# Side-chain replacements in a minibinder against carbonic anhydrase

The target was carbonic anhydrase from Candidatus Berkelbacteria.

Target sequence: MENIMSHIAPNIVVACVDFRFQNEFLAHCNKQLGNKTFDYLTYPGASKAILDRKSRDAIFSAISTLVKIHQTEMVVILDHIDCGAYGGSVRFSNIKDEINFHKEKLTEAGELLTKEFPEIKVGLLIYNYRQNKLLTV

Starting binder sequence: QEDSAAAMVFRFRNGSEVEVKYSRNGDNSIVSFDSYPEDYDEEDEEEFFRSLEEFLREVRRRR

All structures and binding effects described here were predicted by computation, and none was measured in a laboratory.

## Ser29→Arg, Ser32→Thr, Ser35→Ile, Arg57→Glu

On the binder's third strand, Ser29 and Ser32 hydrogen-bonded to target Asp39 and Thr42. Loop residue Ser35 grazed target Tyr43, and helical Arg57 lay near the like-charged target Lys68. The mutant was predicted to bind worse than the starting design. It could not be placed reliably on the target, so the cause remained unclear.

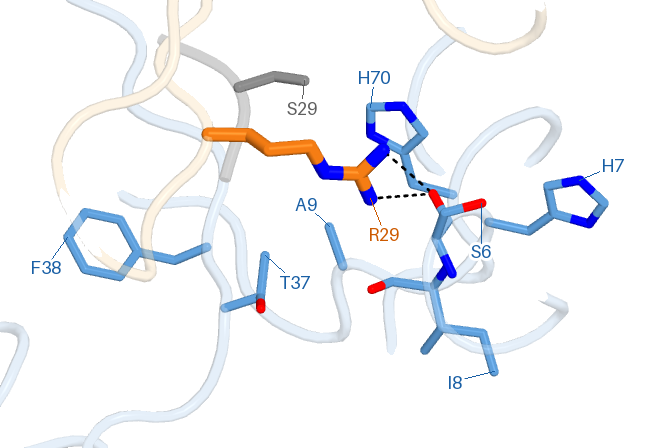
Ser29→Arg near target Thr37, Phe38 and His70, with the old side chain gray, the new one orange and target residues blue. Dashes in these pictures mark polar contacts in a single prediction; the discussion ignores those that don't recur across predictions.

## Phe33→Tyr, Leu52→Arg, Leu56→Glu, Arg57→Tyr

Binder Phe33 lay against target Leu41, Tyr43, Ala58 and Ala62. In the binder's helix, Leu52 and Leu56 also covered target Ala62, while Arg57 neighbored target Lys68. Predicted binding was reduced, and no dependable pose emerged. Bringing a hydroxyl and two charges onto a mostly nonpolar surface was a plausible cause.

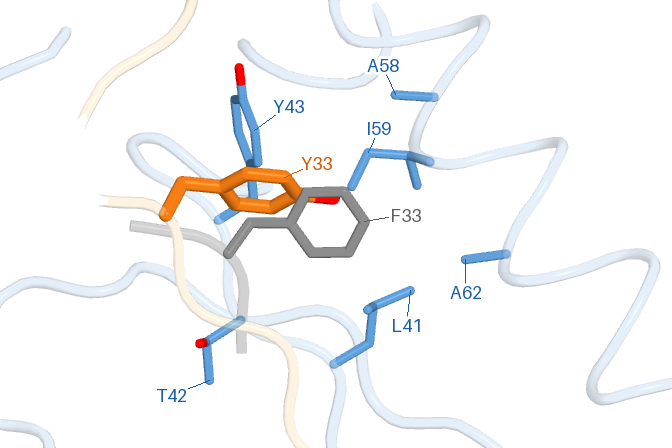
Phe33→Tyr, overlaid on the earlier pose, near target Leu41, Tyr43 and Ala62.

## Val31→Ile, Phe33→Ile, Tyr36→Gln

Binder Val31 and Phe33 paired through their backbones with the target's strand and touched its Leu41. Loop residue Tyr36 rested on target Tyr43, Lys54 and Ala58. These replacements were predicted to strengthen binding, and the mutant became the running best. Ile31 additionally reached target Leu66, Ile33 kept target Leu41 and Tyr43, and Gln36 made little contact. Isoleucine's preference for strands and the extra reach at position 31 may have helped.

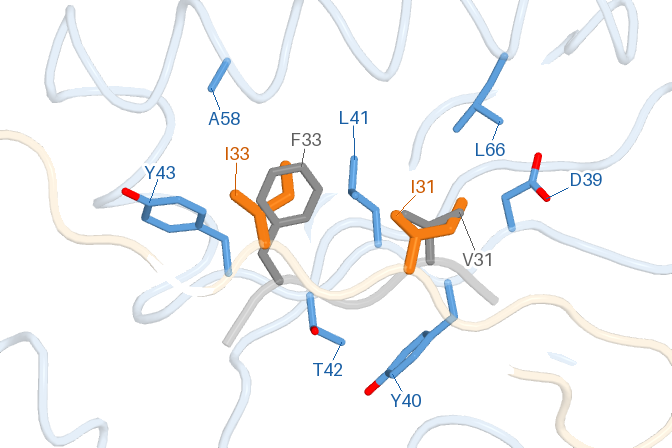
Phe33→Ile and Val31→Ile beside target Leu41, Tyr43 and Leu66.

## Ile33→Thr, Ser35→Thr, Pro37→Lys, Leu52→Phe

Binder Ile33 contacted target Leu41 and Tyr43, and Ser35 hydrogen-bonded to that tyrosine. Pro37 touched target Asp52, and Leu52 target Ala62. By the model, this mutant was much less likely to bind, and its position was uncertain. Threonine at 33 may have been too small and polar for its hydrophobic neighbors.

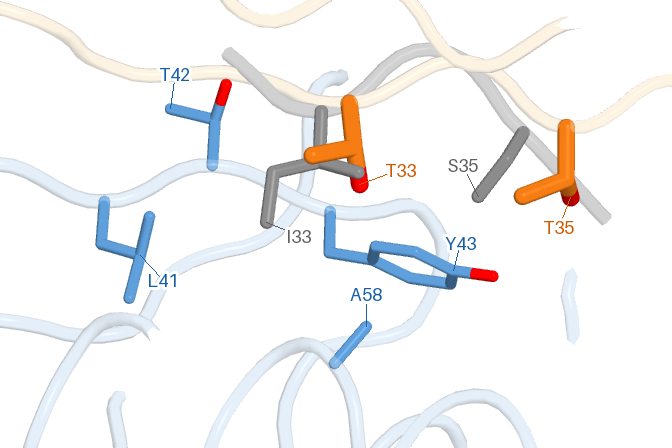
Ile33→Thr and Ser35→Thr, overlaid on the earlier pose, near target Leu41 and Tyr43.

## Asn28→Arg, Ser32→Asn, Phe49→Leu, Arg57→Leu

On the binder's strand, Asn28 and Ser32 hydrogen-bonded to target Phe38 and Thr42. On its helix, Phe49 met target Asp57 and Ser61, and Arg57 met target Ile69. Predicted binding improved, making this the running best. Arg28 added a hydrogen bond to target Asn30, and Asn32 retained the bond to target Thr42. Leu49 settled on target Asp57 and Ala58, and Leu57 on target Thr65. The longer reach at 28 and the removal of a positive charge near target Lys68 could both have contributed.

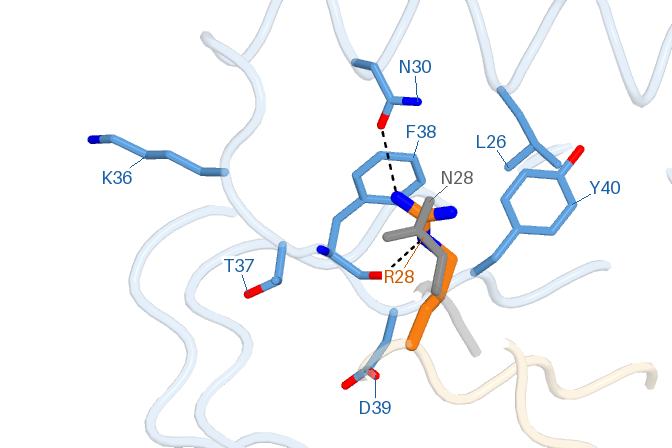
Asn28→Arg near target Leu26, Asn30 and Phe38.

## Ser29→His, Asp34→Leu, Ser35→Gly

Binder Ser29 made backbone hydrogen bonds with target Asp39 and Tyr40, whereas loop residues Asp34 and Ser35 only brushed target Tyr43. The mutant was predicted to bind far worse. His29 gained a hydrogen bond to target His70, but binder Ile31 lost one to target Thr42, and Gln36 lost those it had formed with target Tyr43. An exposed leucine and a flexible glycine perhaps unsettled the loop.

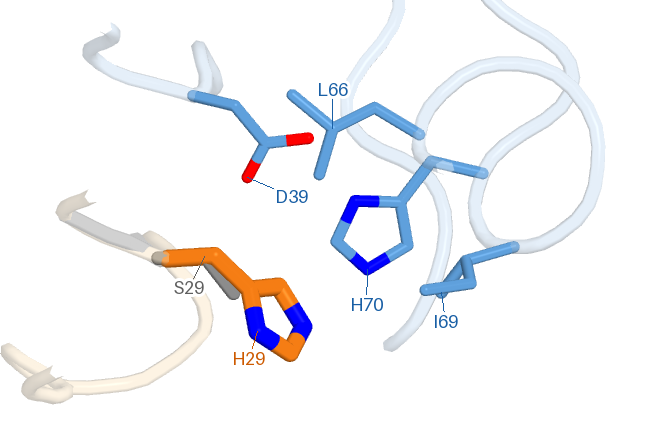
Ser29→His near target Asp39 and His70.

## Arg24→Ile, Arg28→Glu

Arg24, on the binder's second strand, skimmed target His7, and Arg28 hydrogen-bonded to target Asn30 and the Phe38 backbone. The pair was predicted to weaken binding. Ile24 made no lasting contact. Glu28 still reached target Asn30 but lost the backbone bond, probably because a carboxylate cannot donate to a carbonyl as arginine and asparagine can.

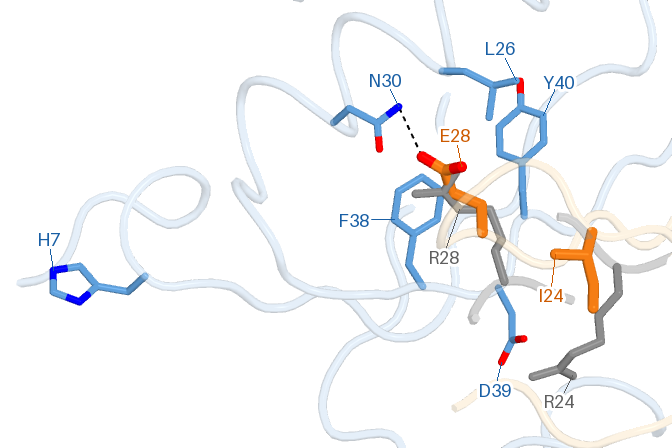
Arg28→Glu and Arg24→Ile with target His7, Asn30 and Phe38.

## Ser29→His, Leu49→Asn, Leu52→Trp, Leu56→Thr

Binder Ser29 paired with the target's strand, and the three leucines together covered target Asp57, Ala58, Ala62 and Thr65. Predicted binding fell sharply, with no trustworthy pose. Two polar side chains and a bulky indole probably fitted poorly against this alanine-bearing target helix.

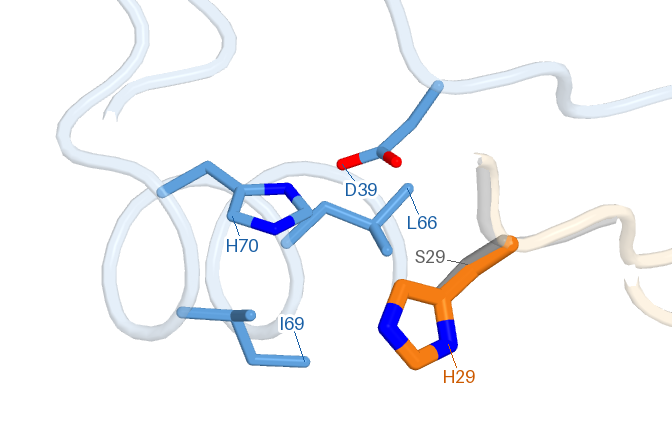
Ser29→His near target Asp39, Ile69 and His70.

## Ser29→His, Arg60→Leu

Binder Ser29 bonded through its backbone to target Asp39 and Tyr40, and Arg60, late in the helix, lay on target His7 and Ile69. This mutant was more likely to bind, by the model, and became the running best. His29 leaned on target His70 but gave up the bond to target Asp39. Leu60 nestled against target Leu66 and Ile69, a hydrophobic pair that plausibly suited it better than a charged side chain.

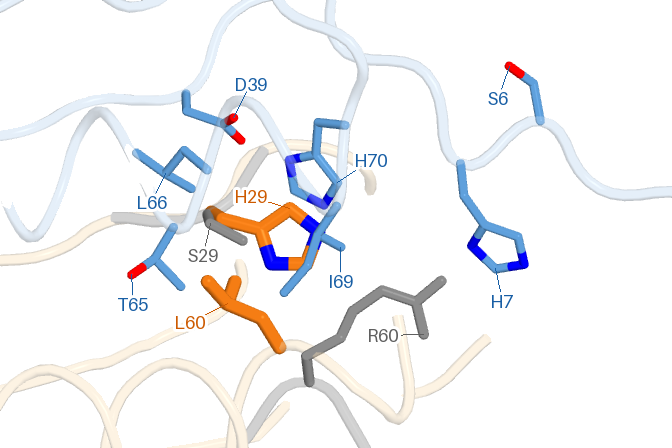
Arg60→Leu and Ser29→His near target Leu66, Ile69 and His70.

## Lys21→Leu, Leu52→Gln

Lys21, on the binder's second strand, had no persistent target contact, while Leu52 touched target Ala58. The replacements were predicted to weaken binding greatly. No reliable complex was obtained, and the original contacts did not explain so large a loss.

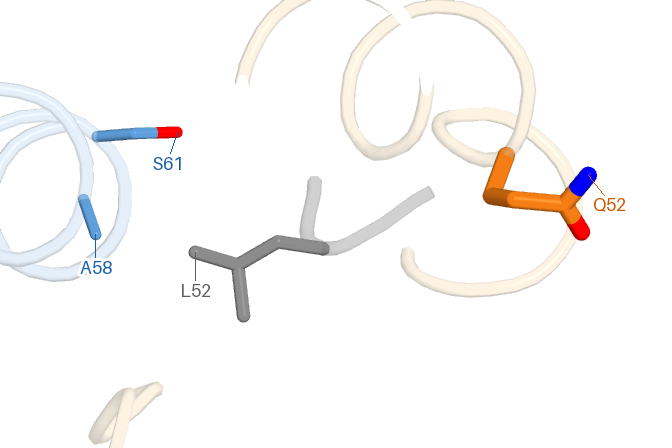
Leu52→Gln, overlaid on the earlier pose, near target Ala58 and Ser61.

## Leu49→Val, Leu52→Asp, Arg63→Lys

Binder Leu49 and Leu52 shared target Ala58, with Leu49 also touching target Asp57. The terminal Arg63 had no steady partner. Predicted binding was greatly reduced, and the pose was unresolved. Valine may have been too short, and aspartate would have added negative charge near target Asp57.

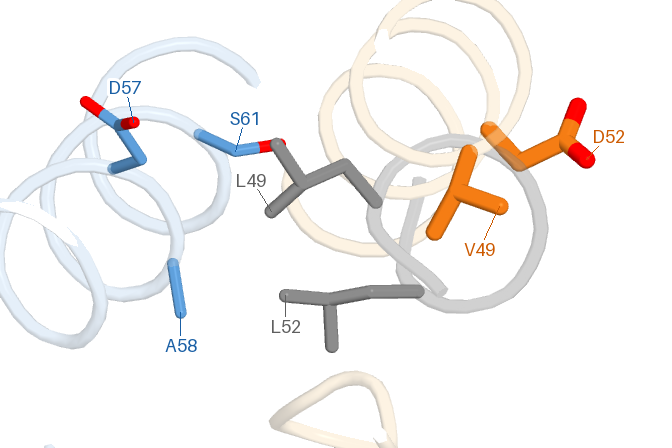
Leu49→Val and Leu52→Asp, overlaid on the earlier pose, near target Asp57, Ala58 and Ser61.

## Ser4→Asp, Ser23→Arg, His29→Ser, Leu52→Gln

Binder Ser4 and Ser23 made no sustained target contact, His29 rested on target His70, and Leu52 on target Ala58. The mutant was predicted to bind better and was carried forward as the running best. Ser29 recovered its backbone bond to target Asp39, and Gln52 hydrogen-bonded to the backbone of target Ala58. Asp4 and Arg23 stayed unengaged. Glutamine at 52 was thus acceptable here, suggesting that its earlier poor showing depended on Lys21→Leu or other differences in context.

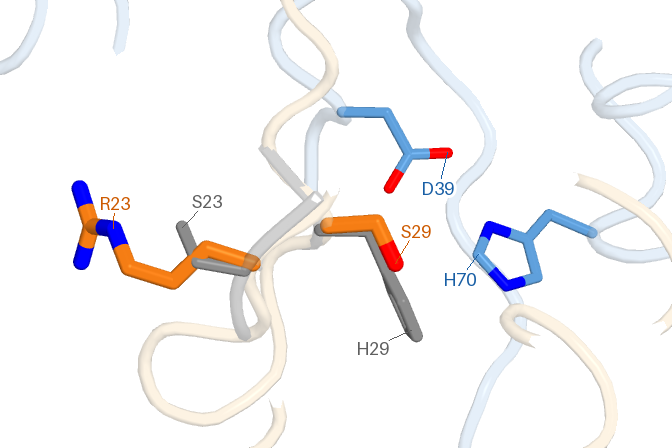
His29→Ser and Ser23→Arg, shown with target Asp39 and His70.

## Ser29→His, Ser35→Gly, Asp39→Ser

Binder Ser29 again paired with the target's strand. In the binder's loop, Ser35 lightly touched target Tyr43 and Pro44, and Asp39 lightly touched target Lys54. The model made binding much less likely and found no convincing pose. Because His29 had appeared in an improved mutant, the loop replacements were the likelier cause, with Gly35 accompanying a large loss for the second time.

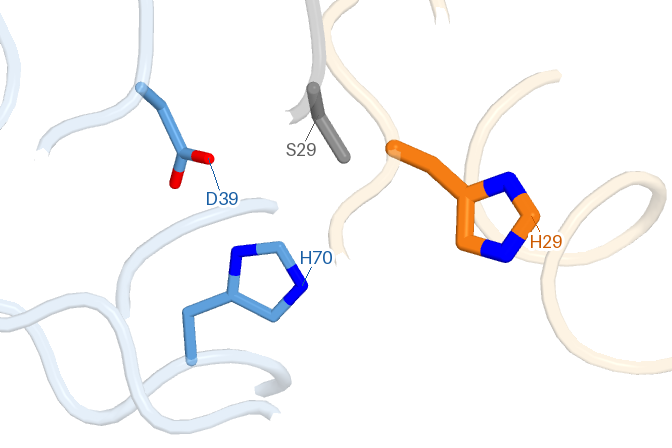
Ser29→His, overlaid on the earlier pose, near target Asp39 and His70.

## Glu45→Trp, Phe48→Ile

In the binder's helix, Glu45 formed a salt bridge with target Arg53 despite lying near target Asp57, and Phe48 covered target Ala58. Predicted binding was reduced. Trp45 lay on target Lys54 and bonded to its backbone, while Ile48 lost steady contact. The salt bridge disappeared, as did binder Gln36's hydrogen bonds to target Tyr43 and Lys54. These losses apparently outweighed new bonds between binder Ser35 and target Tyr43.

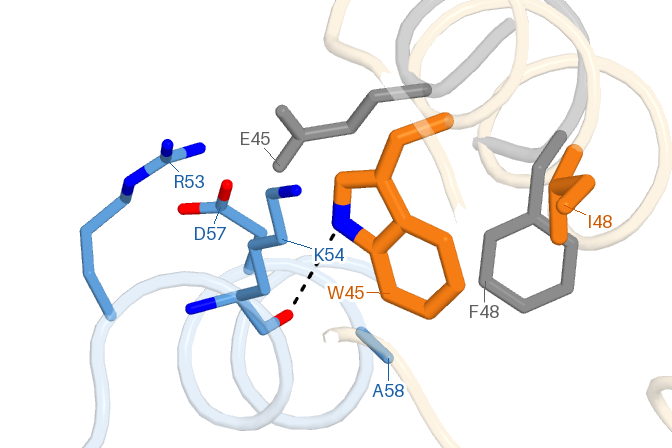
Glu45→Trp and Phe48→Ile near target Arg53, Lys54 and Ala58.

## Arg28→Ala, Ile30→Phe, Leu49→Tyr

Binder Arg28 engaged target Leu26, Asn30 and Phe38, Ile30 lay on target Tyr40, and Leu49 on target Asp57 and Ala58. The mutant was predicted to bind much worse. The binder shifted, and although Phe30 reached target Leu26, Ala28 scarcely met target Phe38, and Tyr49 lost target Ala58. Removing the anchor at 28 while adding two rings probably disturbed the fit.

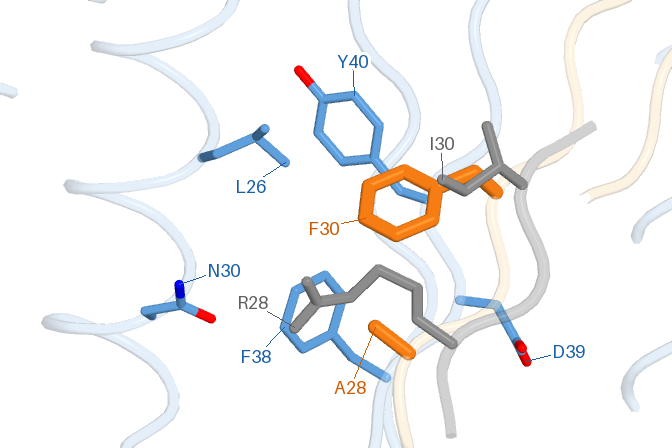
Arg28→Ala and Ile30→Phe near target Leu26, Phe38 and Tyr40.

## Glu45→Trp, Leu57→Ala

Binder Glu45 was paired with target Arg53, and Leu57 sat against target Thr65 and Ile69. These replacements were predicted to weaken binding. Trp45 contacted target Lys54, Asp57 and Ala58, and binder Glu42 took over the salt bridge, but Ala57 hardly reached the target. Binder Gln36 again lost its hydrogen bonds, suggesting that tryptophan at 45 interfered with the loop.

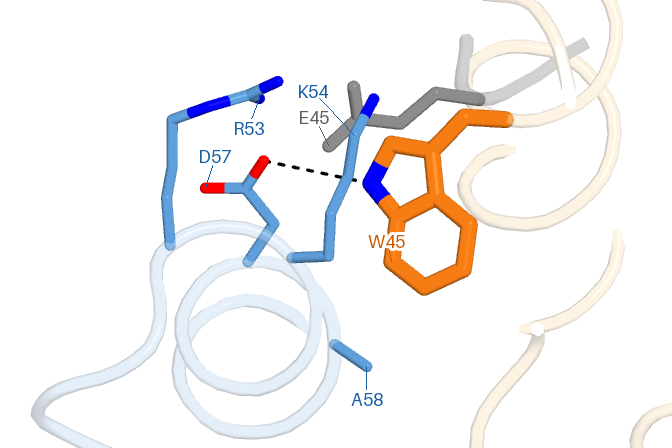
Glu45→Trp near target Arg53, Lys54, Asp57 and Ala58.

## The final design and what the predictions favored

The best design overall was the mutant that added Ser4→Asp, Ser23→Arg, His29→Ser and Leu52→Gln. It also retained Asn28→Arg, Val31→Ile, Ser32→Asn, Phe33→Ile, Tyr36→Gln, Phe49→Leu, Arg57→Leu and Arg60→Leu. It was predicted to bind far better than the starting design, with a confidently modelled interface.

Final binder sequence: QEDDAAAMVFRFRNGSEVEVKYRRNGDRSIINIDSQPEDYDEEDEEEFLRSQEEFLLEVLRRR

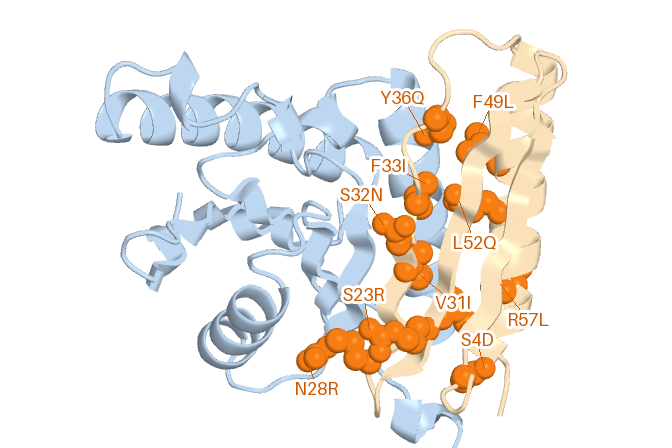
The final complex, with the target pale blue, the binder pale orange and side chains differing from the start as orange spheres.

No replacement was tested alone, so individual preferences remained inferences. The predictions favored a binder strand, residues 28–33, paired with target Phe38 to Thr42. This strand did best with a hydrogen-bond donor at 28, serine or histidine at 29, a small polar residue at 32, and isoleucines at 30, 31 and 33 against target Tyr40, Leu41, Tyr43 and Leu66.

On the binder's helix, they favored Phe48 and leucines at 49, 56, 57 and 60, covering target Ala58, Ala62, Thr65, Leu66 and Ile69. Position 52 accepted leucine or, in the final context, glutamine. Polar links came from binder Gln36 to target Tyr43 and Lys54, Glu45 to target Arg53, and Glu53 to target Lys68.

The predictions argued against glutamate or alanine at binder position 28, hydroxyl-bearing side chains at 33, replacing Ser35, tryptophan at 45, charged or aromatic residues at 52, and polar residues at 49 or 56.